A lone arginine stands out among the acidic and uncharged residues of this binding site, in a loop where it has a serine and a tyrosine for neighbours. The target is a MarR family transcriptional regulator from Microbacteriaceae, and the binder is an antibody Fv.

Target sequence: MDTLPQVDALRGVSRSAFGQSYRLELMLAIARSEDGLCTLTELAQQTGVAMSSLQRPFQSLVDVGLISPVPDADSRYRYFLRNPSAAWTWAVELASAAQAR

Starting design: VH: DVQLQESGPSLVKPSQTLSLTCSVTGDSIAGKIWSWIRKFPGNRLEYMGYVLTEDVSYYNPSLKSRISITRDTSKNQYYLDLNSVTTEDTATYYCANNDLDYWGQGTLVTVSA VL: DIVLTQSPATLSVTPGNSVSLSCRASQSVNKYLHWYQQKSHESPRLLIKFATELVSGIPSRFSGSGSGTDFTLSINSVETEDFGMYFCQQSIIRPRTFGGGTKLEIK

The two are predicted to dock like this:
Amino acid sequence: MDTLPQVDALRGVSRSAFGQSYRLELMLAIARSEDGLCTLTELAQQTGVAMSSLQRPFQSLVDVGLISPVPDADSRYRYFLRNPSAAWTWAVELASAAQAR
Amino acid sequence: DVQLQESGPSLVKPSQTLSLTCSVTGDSIAGKIWSWIRKFPGNRLEYMGYVLTEDVSYYNPSLKSRISITRDTSKNQYYLDLNSVTTEDTATYYCANNDLDYWGQGTLVTVSA
Amino acid sequence: DIVLTQSPATLSVTPGNSVSLSCRASQSVNKYLHWYQQKSHESPRLLIKFATELVSGIPSRFSGSGSGTDFTLSINSVETEDFGMYFCQQSIIRPRTFGGGTKLEIK
Repeated sequence: MDTLPQVDALRGVSRSAFGQSYRLELMLAIARSEDGLCTLTELAQQTGVAMSSLQRPFQSLVDVGLISPVPDADSRYRYFLRNPSAAWTWAVELASAAQAR
Repeated sequence: DVQLQESGPSLVKPSQTLSLTCSVTGDSIAGKIWSWIRKFPGNRLEYMGYVLTEDVSYYNPSLKSRISITRDTSKNQYYLDLNSVTTEDTATYYCANNDLDYWGQGTLVTVSA
Repeated sequence: DIVLTQSPATLSVTPGNSVSLSCRASQSVNKYLHWYQQKSHESPRLLIKFATELVSGIPSRFSGSGSGTDFTLSINSVETEDFGMYFCQQSIIRPRTFGGGTKLEIK
């Protein structure tokens, strides 16, 4: 098990900010995507978090419009695009605050 | 099964635009990612980028200012345009699906004065 | 970009013997490492996906192992049709990248 102490601090901040342990990690992974295109499967791989643990925070991001399904894609389509938002900058700030502790 | 076939010129002069077509049969290209890859002399492979929709594509940063990948779903084709080519762009060009398990046969493009 | 380093660059083998080809990633790619074979004048052919999953239609003498940064393609009892180039390719981080290849040739 390769969990770093910073990951526990990150999840503590995520719970305080969002009520969800994995949401901050998820947002950071999406913010780092060069083209803004993402899938839940890729995000689970990038974070090392089980897909079942990411489903609720992922849906939360969809529900608030931080990510949206790709237009003109198959209805079974699992691709989403990151939308412009200050939320991504705030996620980076929260992660920095977690590390400064 | 999906089949892909590259077509286009085999010889392009430096500073011109290299333009290739990939014709896809056996599946619709709509709603799926379609890729271009090239293989240089000396067996080095480079993933060039993909197209998903008219508004969503990805280009390798090494090529970003020179590359465009587009599609025409009515023809079930997608395209590579590589601008301002040099002799270093001489390679075999392949089209492929997202999982890179279906490839075209490849087309050698030589850039020569 | 994630750099994939394949070794050896060339591997000479007598048919019937077994070989192992190495691919090392500059950072973790988890299980998102795939192996291809390319013979002269042919397109790459996917052999192994996700480090260990043998693709349907590929002979069982091929197998893959590893995760993270160190990966191996094994060929038990090499046959004459196995000679050619072998590439690894990672799909975890864009751009997807390929290794420099290992040439498998007859001794």

Every structure and effect here is computed rather than measured, with outcomes resting on how a structure prediction model scores the interface. Numbering is sequential along each chain, and binder residues carry the label VH or VL. Each mutant is built on, and compared with, the best design so far, called the incumbent. The first incumbent is the starting design, which the model cannot place on the target with confidence.

## Mutant 1: VH L52Y + VL K31N + VL R94K

The mutant VH L52Y + VL K31N + VL R94K scores far above the starting design. A defined complex appears, in which VH Tyr52, in CDR-H2, rests against target Leu37 and Val70, a nonpolar patch suited to a broad ring. VL Lys94, in CDR-L3, forms a salt bridge with target Asp35 and a hydrogen bond to the backbone of target Leu37. VL Asn31, in CDR-L1, makes no consistent contact.

The tyrosine and lysine are plausible contributors, but the mutations arrive together and cannot be credited separately. All three carry forward in the new incumbent.

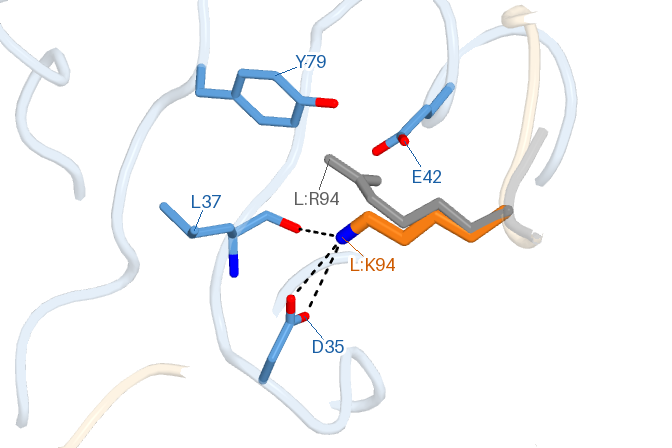
VL R94K near target Asp35, Leu37, Glu42 and Tyr79, with the old binder laid onto the new pose, the old side chain gray, the new one orange and target residues blue. Dashes in these pictures mark polar contacts in a single prediction; the text follows the consensus of the predictions, so the two can differ.

## Mutant 2: VH K32R + VL I92L + VL K94E

With VH K32R + VL I92L + VL K94E, computed binding goes down sharply. In the incumbent, VH Lys32 of CDR-H1 lies against target Asp72 and pairs with target Asp74, while VL Ile92 of CDR-L3 contacts target Thr41. The mutant has no reliable placement, so its contacts are unknown.

The charge reversal is the natural suspect, since it would put a carboxylate at VL 94 beside target Asp35. The two conservative mutations could also contribute, and none is kept.

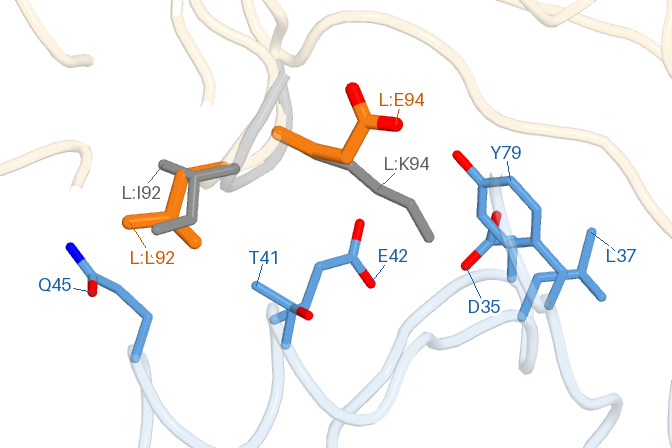
VL K94E and VL I92L, with the mutant laid onto the earlier pose, near target Asp35, Leu37, Thr41, Glu42 and Gln45.

## Mutant 3: VH S57Y + VH D99K + VL I93H

The predicted effect of VH S57Y + VH D99K + VL I93H is strongly negative, and the model no longer settles on a complex. In the incumbent, VH Asp99 of CDR-H3 hydrogen-bonds to target Ser75 and the backbone of target Arg76, and also contacts target Tyr77. VH Ser57 of CDR-H2 only grazes target Asp35, and VL Ile93 of CDR-L3 leans on target Gln45.

A lysine side chain cannot accept hydrogen bonds as aspartate does, and it would bring positive charge toward the target's arginine. That may explain the loss, though the other mutations are not cleared. The incumbent stays.

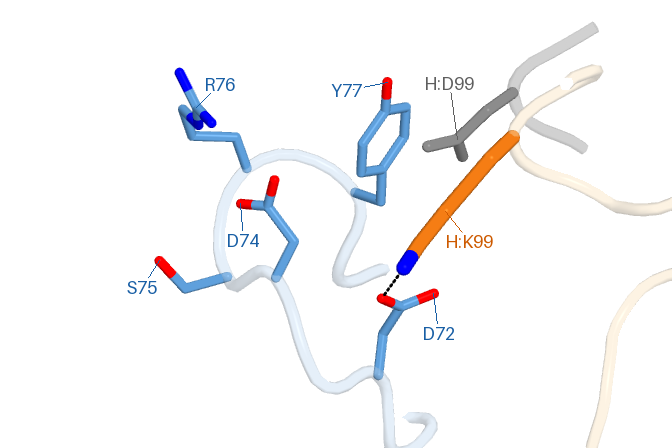
VH D99K beside target Asp72, Asp74, Ser75, Arg76 and Tyr77.

## Mutant 4: VL F50Y

VL F50Y comes out far behind in the prediction. VL Phe50, in CDR-L2, lies against target Arg76 and Tyr77. The tyrosine keeps the arginine contact and adds a hydrogen bond to its backbone, but loses target Tyr77. Elsewhere, VL Tyr32 also loses its packing against target Tyr77, VL Arg96 loses a hydrogen bond to target Tyr79, and VL Lys94 gains a salt bridge with target Glu42.

A single hydroxyl appears to disturb the fit around the target's tyrosines by more than the new polar contacts repay. The phenylalanine is retained.

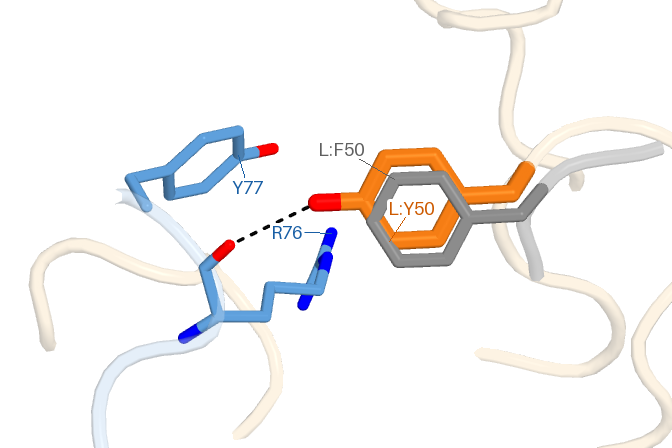
VL F50Y beside target Arg76 and Tyr77.

## Mutant 5: VH Y58F

VH Y58F scores about level with the incumbent. Either ring at this CDR-H2 position sits against target Asp35, which suggests that the hydroxyl adds little. The mutation is not adopted.

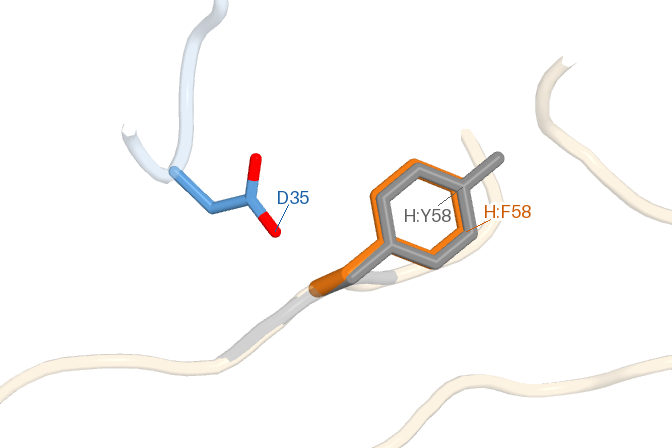
VH Y58F beside target Asp35.

## Mutant 6: VH Y52L + VH D99Y + VL F50V

The modelled interface deteriorates severely with VH Y52L + VH D99Y + VL F50V, and the binder's position becomes uncertain. Smaller aliphatic side chains replace the VH Tyr52 ring on target Leu37 and Val70 and the VL Phe50 ring on target Arg76 and Tyr77. Meanwhile a bulky ring replaces VH Asp99, the hydrogen-bonding partner of target Ser75. Lost packing, lost hydrogen bonds or crowding could each be responsible, and all three mutations are discarded.

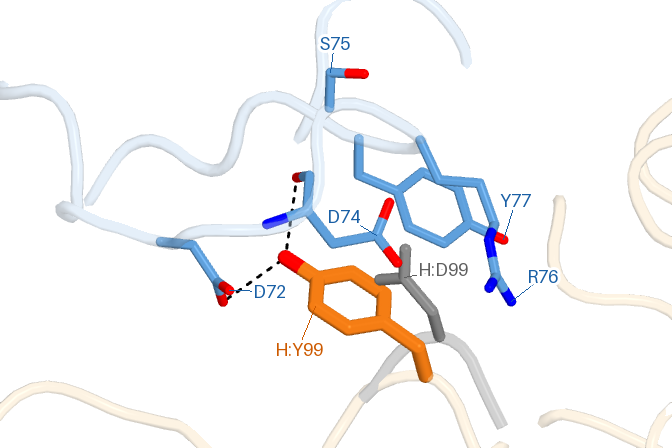
VH D99Y beside target Asp72, Asp74, Ser75, Arg76 and Tyr77.

## Mutant 7: VL S28T

Computed binding is essentially unchanged by VL S28T. This CDR-L1 residue hydrogen-bonds to target Gln45 through its own backbone, both before and after. A main-chain contact can plausibly tolerate an extra methyl group on the side chain. The incumbent keeps its serine.

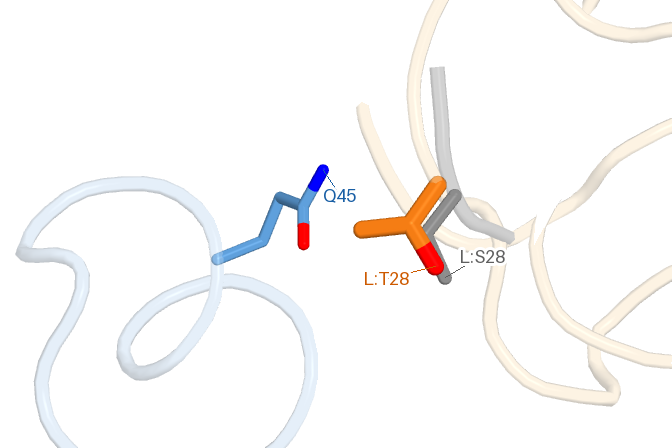
VL S28T beside target Gln45.

## Mutant 8: VH K32N + VH Y52F + VL H34L

VH K32N + VH Y52F + VL H34L scores far below the incumbent and yields no trustworthy complex. Asparagine lacks the charge with which VH Lys32 pairs with target Asp74. Leucine cannot reproduce the hydrogen bond from VL His34, in CDR-L1, to target Tyr77.

Phenylalanine at VH 52 still offers a ring to target Leu37 and Val70, but this combination cannot tell us whether the hydroxyl matters there. Nothing carries forward.

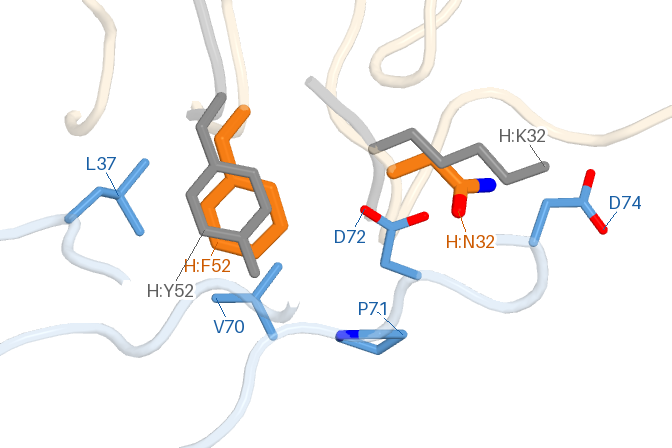
VH Y52F and VH K32N near target Leu37, Val70, Pro71, Asp72 and Asp74.

## Mutant 9: VH S57K + VL F50W + VL K94Y

For VH S57K + VL F50W + VL K94Y, the predicted effect is large and negative. The model cannot position this mutant reliably, so we reason from the old contacts. Tyrosine at VL 94 gives up the salt bridge to target Asp35, and tryptophan at VL 50 may be too large for the space beside target Arg76 and Tyr77. Whatever lysine offers at VH 57, where serine only brushes target Asp35, it does not rescue the set. The incumbent stands.

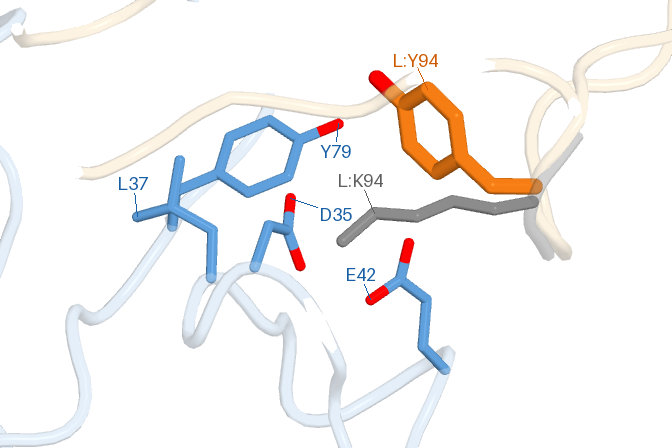
VL K94Y, with the mutant laid onto the earlier pose, near target Asp35, Leu37, Glu42 and Tyr79.

## Mutant 10: VH G31E

Computed binding goes down with VH G31E. The glycine, in CDR-H1, lightly touches target Val70, Pro71 and Asp72, whereas the glutamate lies against target Pro71. That firmer contact does not explain the decline. Repulsion from target Asp72 and Asp74 is one possibility, and loss of glycine's backbone freedom is another. Glycine stays.

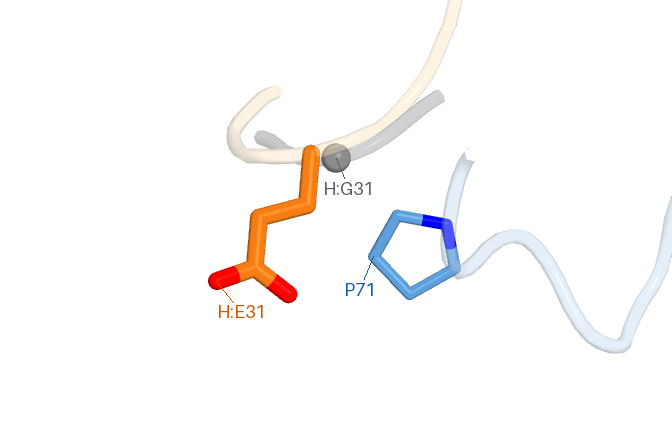
VH G31E beside target Pro71.

## Mutant 11: VH Y52R

In the prediction, VH Y52R falls far behind the incumbent. Where tyrosine covers target Leu37 and Val70, arginine merely skims the valine. Other packing goes too, between VH Lys32 and target Asp72 and between VH Tyr58 and target Asp35.

This mutant isolates VH 52. A flexible, charged side chain seems a poor match for the nonpolar patch, and the ring may also support the contacts around it. Tyrosine is retained.

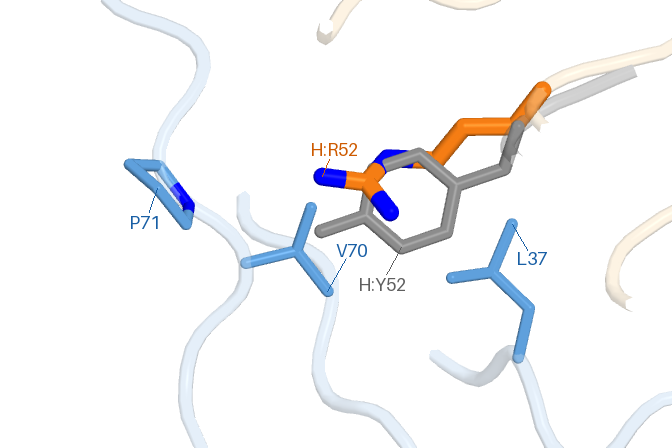
VH Y52R beside target Leu37, Val70 and Pro71.

## Mutant 12: VL I93L

The modelled interface improves with VL I93L. Both isomers at this CDR-L3 position rest against target Gln45, so the contacts do not account for the gain. Moving the branch one carbon farther from the backbone may ease the local fit. This mutant becomes the incumbent.

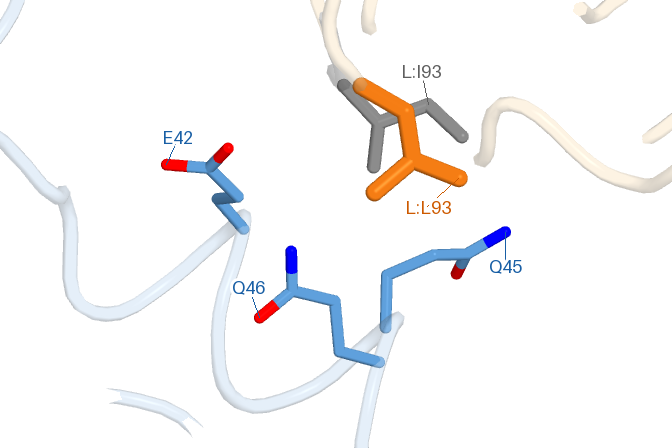
VL I93L beside target Glu42, Gln45 and Gln46.

## Mutant 13: VH Y58F

VH Y58F, now in the presence of VL Leu93, has a roughly neutral predicted effect. The ring meets target Asp35 with or without its hydroxyl, and the incumbent is unchanged.

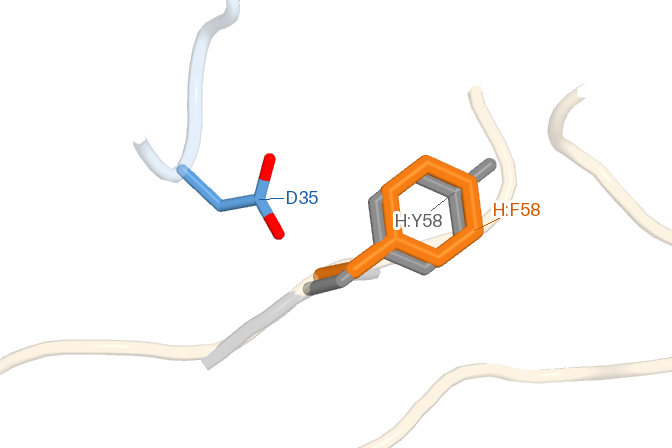
VH Y58F next to target Asp35.

## Mutant 14: VH D55T + VH S57A + VL R96H

VH D55T + VH S57A + VL R96H comes out ahead in the prediction. In CDR-H2, VH 55 has no persistent target contact before or after, and VH 57 continues to graze target Asp35. In CDR-L3, the hydrogen bond from VL Arg96 to target Tyr79 gives way to a faint touch from histidine.

These contacts do not explain the improvement. Removing a negative charge near an acidic site might help, as might a more compact residue at VL 96, but neither idea is tested alone. All three mutations enter the new incumbent.

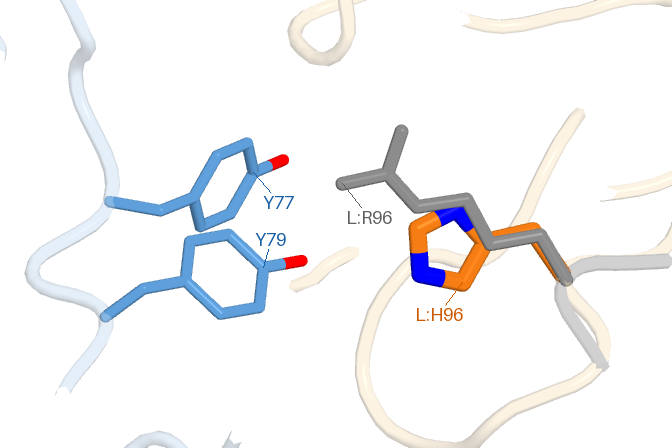
VL R96H beside target Tyr77 and Tyr79.

## Mutant 15: VH Y58F

On this incumbent, VH Y58F leaves computed binding about where it is. Contact with target Asp35 persists even with the nearby CDR-H2 mutations in place, again suggesting a dispensable hydroxyl. Tyrosine remains.

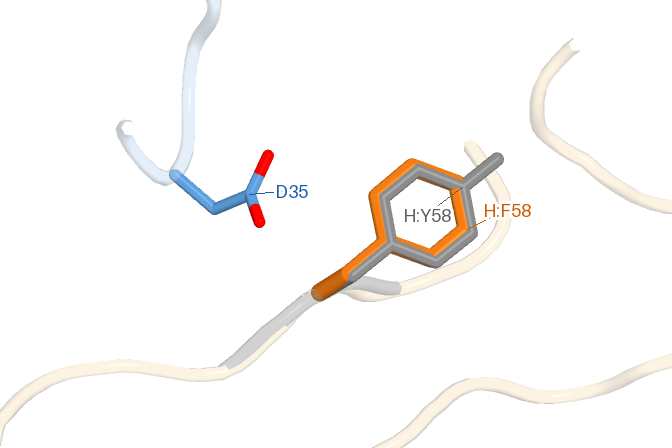
VH Y58F shown with target Asp35.

## What this target wants from a binder

The best design is mutant 14, which scores far above the start and has a confidently predicted interface. It carries VH L52Y + D55T + S57A and VL K31N + I93L + R94K + R96H.

Final design: VH: DVQLQESGPSLVKPSQTLSLTCSVTGDSIAGKIWSWIRKFPGNRLEYMGYVYTETVAYYNPSLKSRISITRDTSKNQYYLDLNSVTTEDTATYYCANNDLDYWGQGTLVTVSA VL: DIVLTQSPATLSVTPGNSVSLSCRASQSVNNYLHWYQQKSHESPRLLIKFATELVSGIPSRFSGSGSGTDFTLSINSVETEDFGMYFCQQSILKPHTFGGGTKLEIK

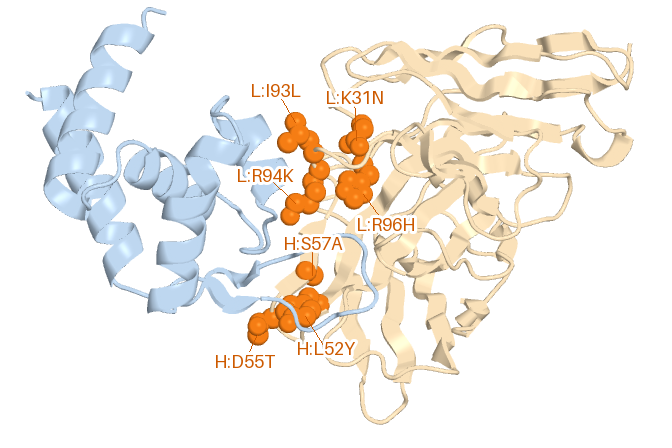
The whole final complex, with the target pale blue, the binder pale orange and side chains that differ from the start as orange spheres.

The predictions favor nonpolar cover for target Leu37 and Val70. Tyrosine at VH 52 touches both, while VH Ile33, Tyr50 and Val56 add packing around the leucine. Toward the target's acidic residues they favor lysines: VL Lys94 pairs with target Asp35 and Glu42, VH Lys32 with target Asp74, and framework VH Lys64 with target Glu34. None of these lysines is tested singly.

Around target Arg76 the preferred charge reverses, with VH Asp99 and Asp101 forming salt bridges to it in the final model. The predictions favor phenylalanine at VL 50 against this arginine and target Tyr77. VL His34 and Ser91 hydrogen-bond to that tyrosine, and VH Asn98 to target Tyr79. On the target helix bearing Thr41 and Gln45, VL Tyr32, Ile92 and Leu93 supply packing, with leucine preferred to isoleucine at VL 93.

Phenylalanine at VH 58 and threonine at VL 28 are tolerated without predicted gain. Single mutants argue against arginine at VH 52, tyrosine at VL 50 and glutamate at VH 31, while combined mutants caution, less directly, against removing or reversing the charges at VL 94 and VH 99. Overall, the predictions favor keeping the aromatic packing and matched charges intact over adding a polar contact at their expense.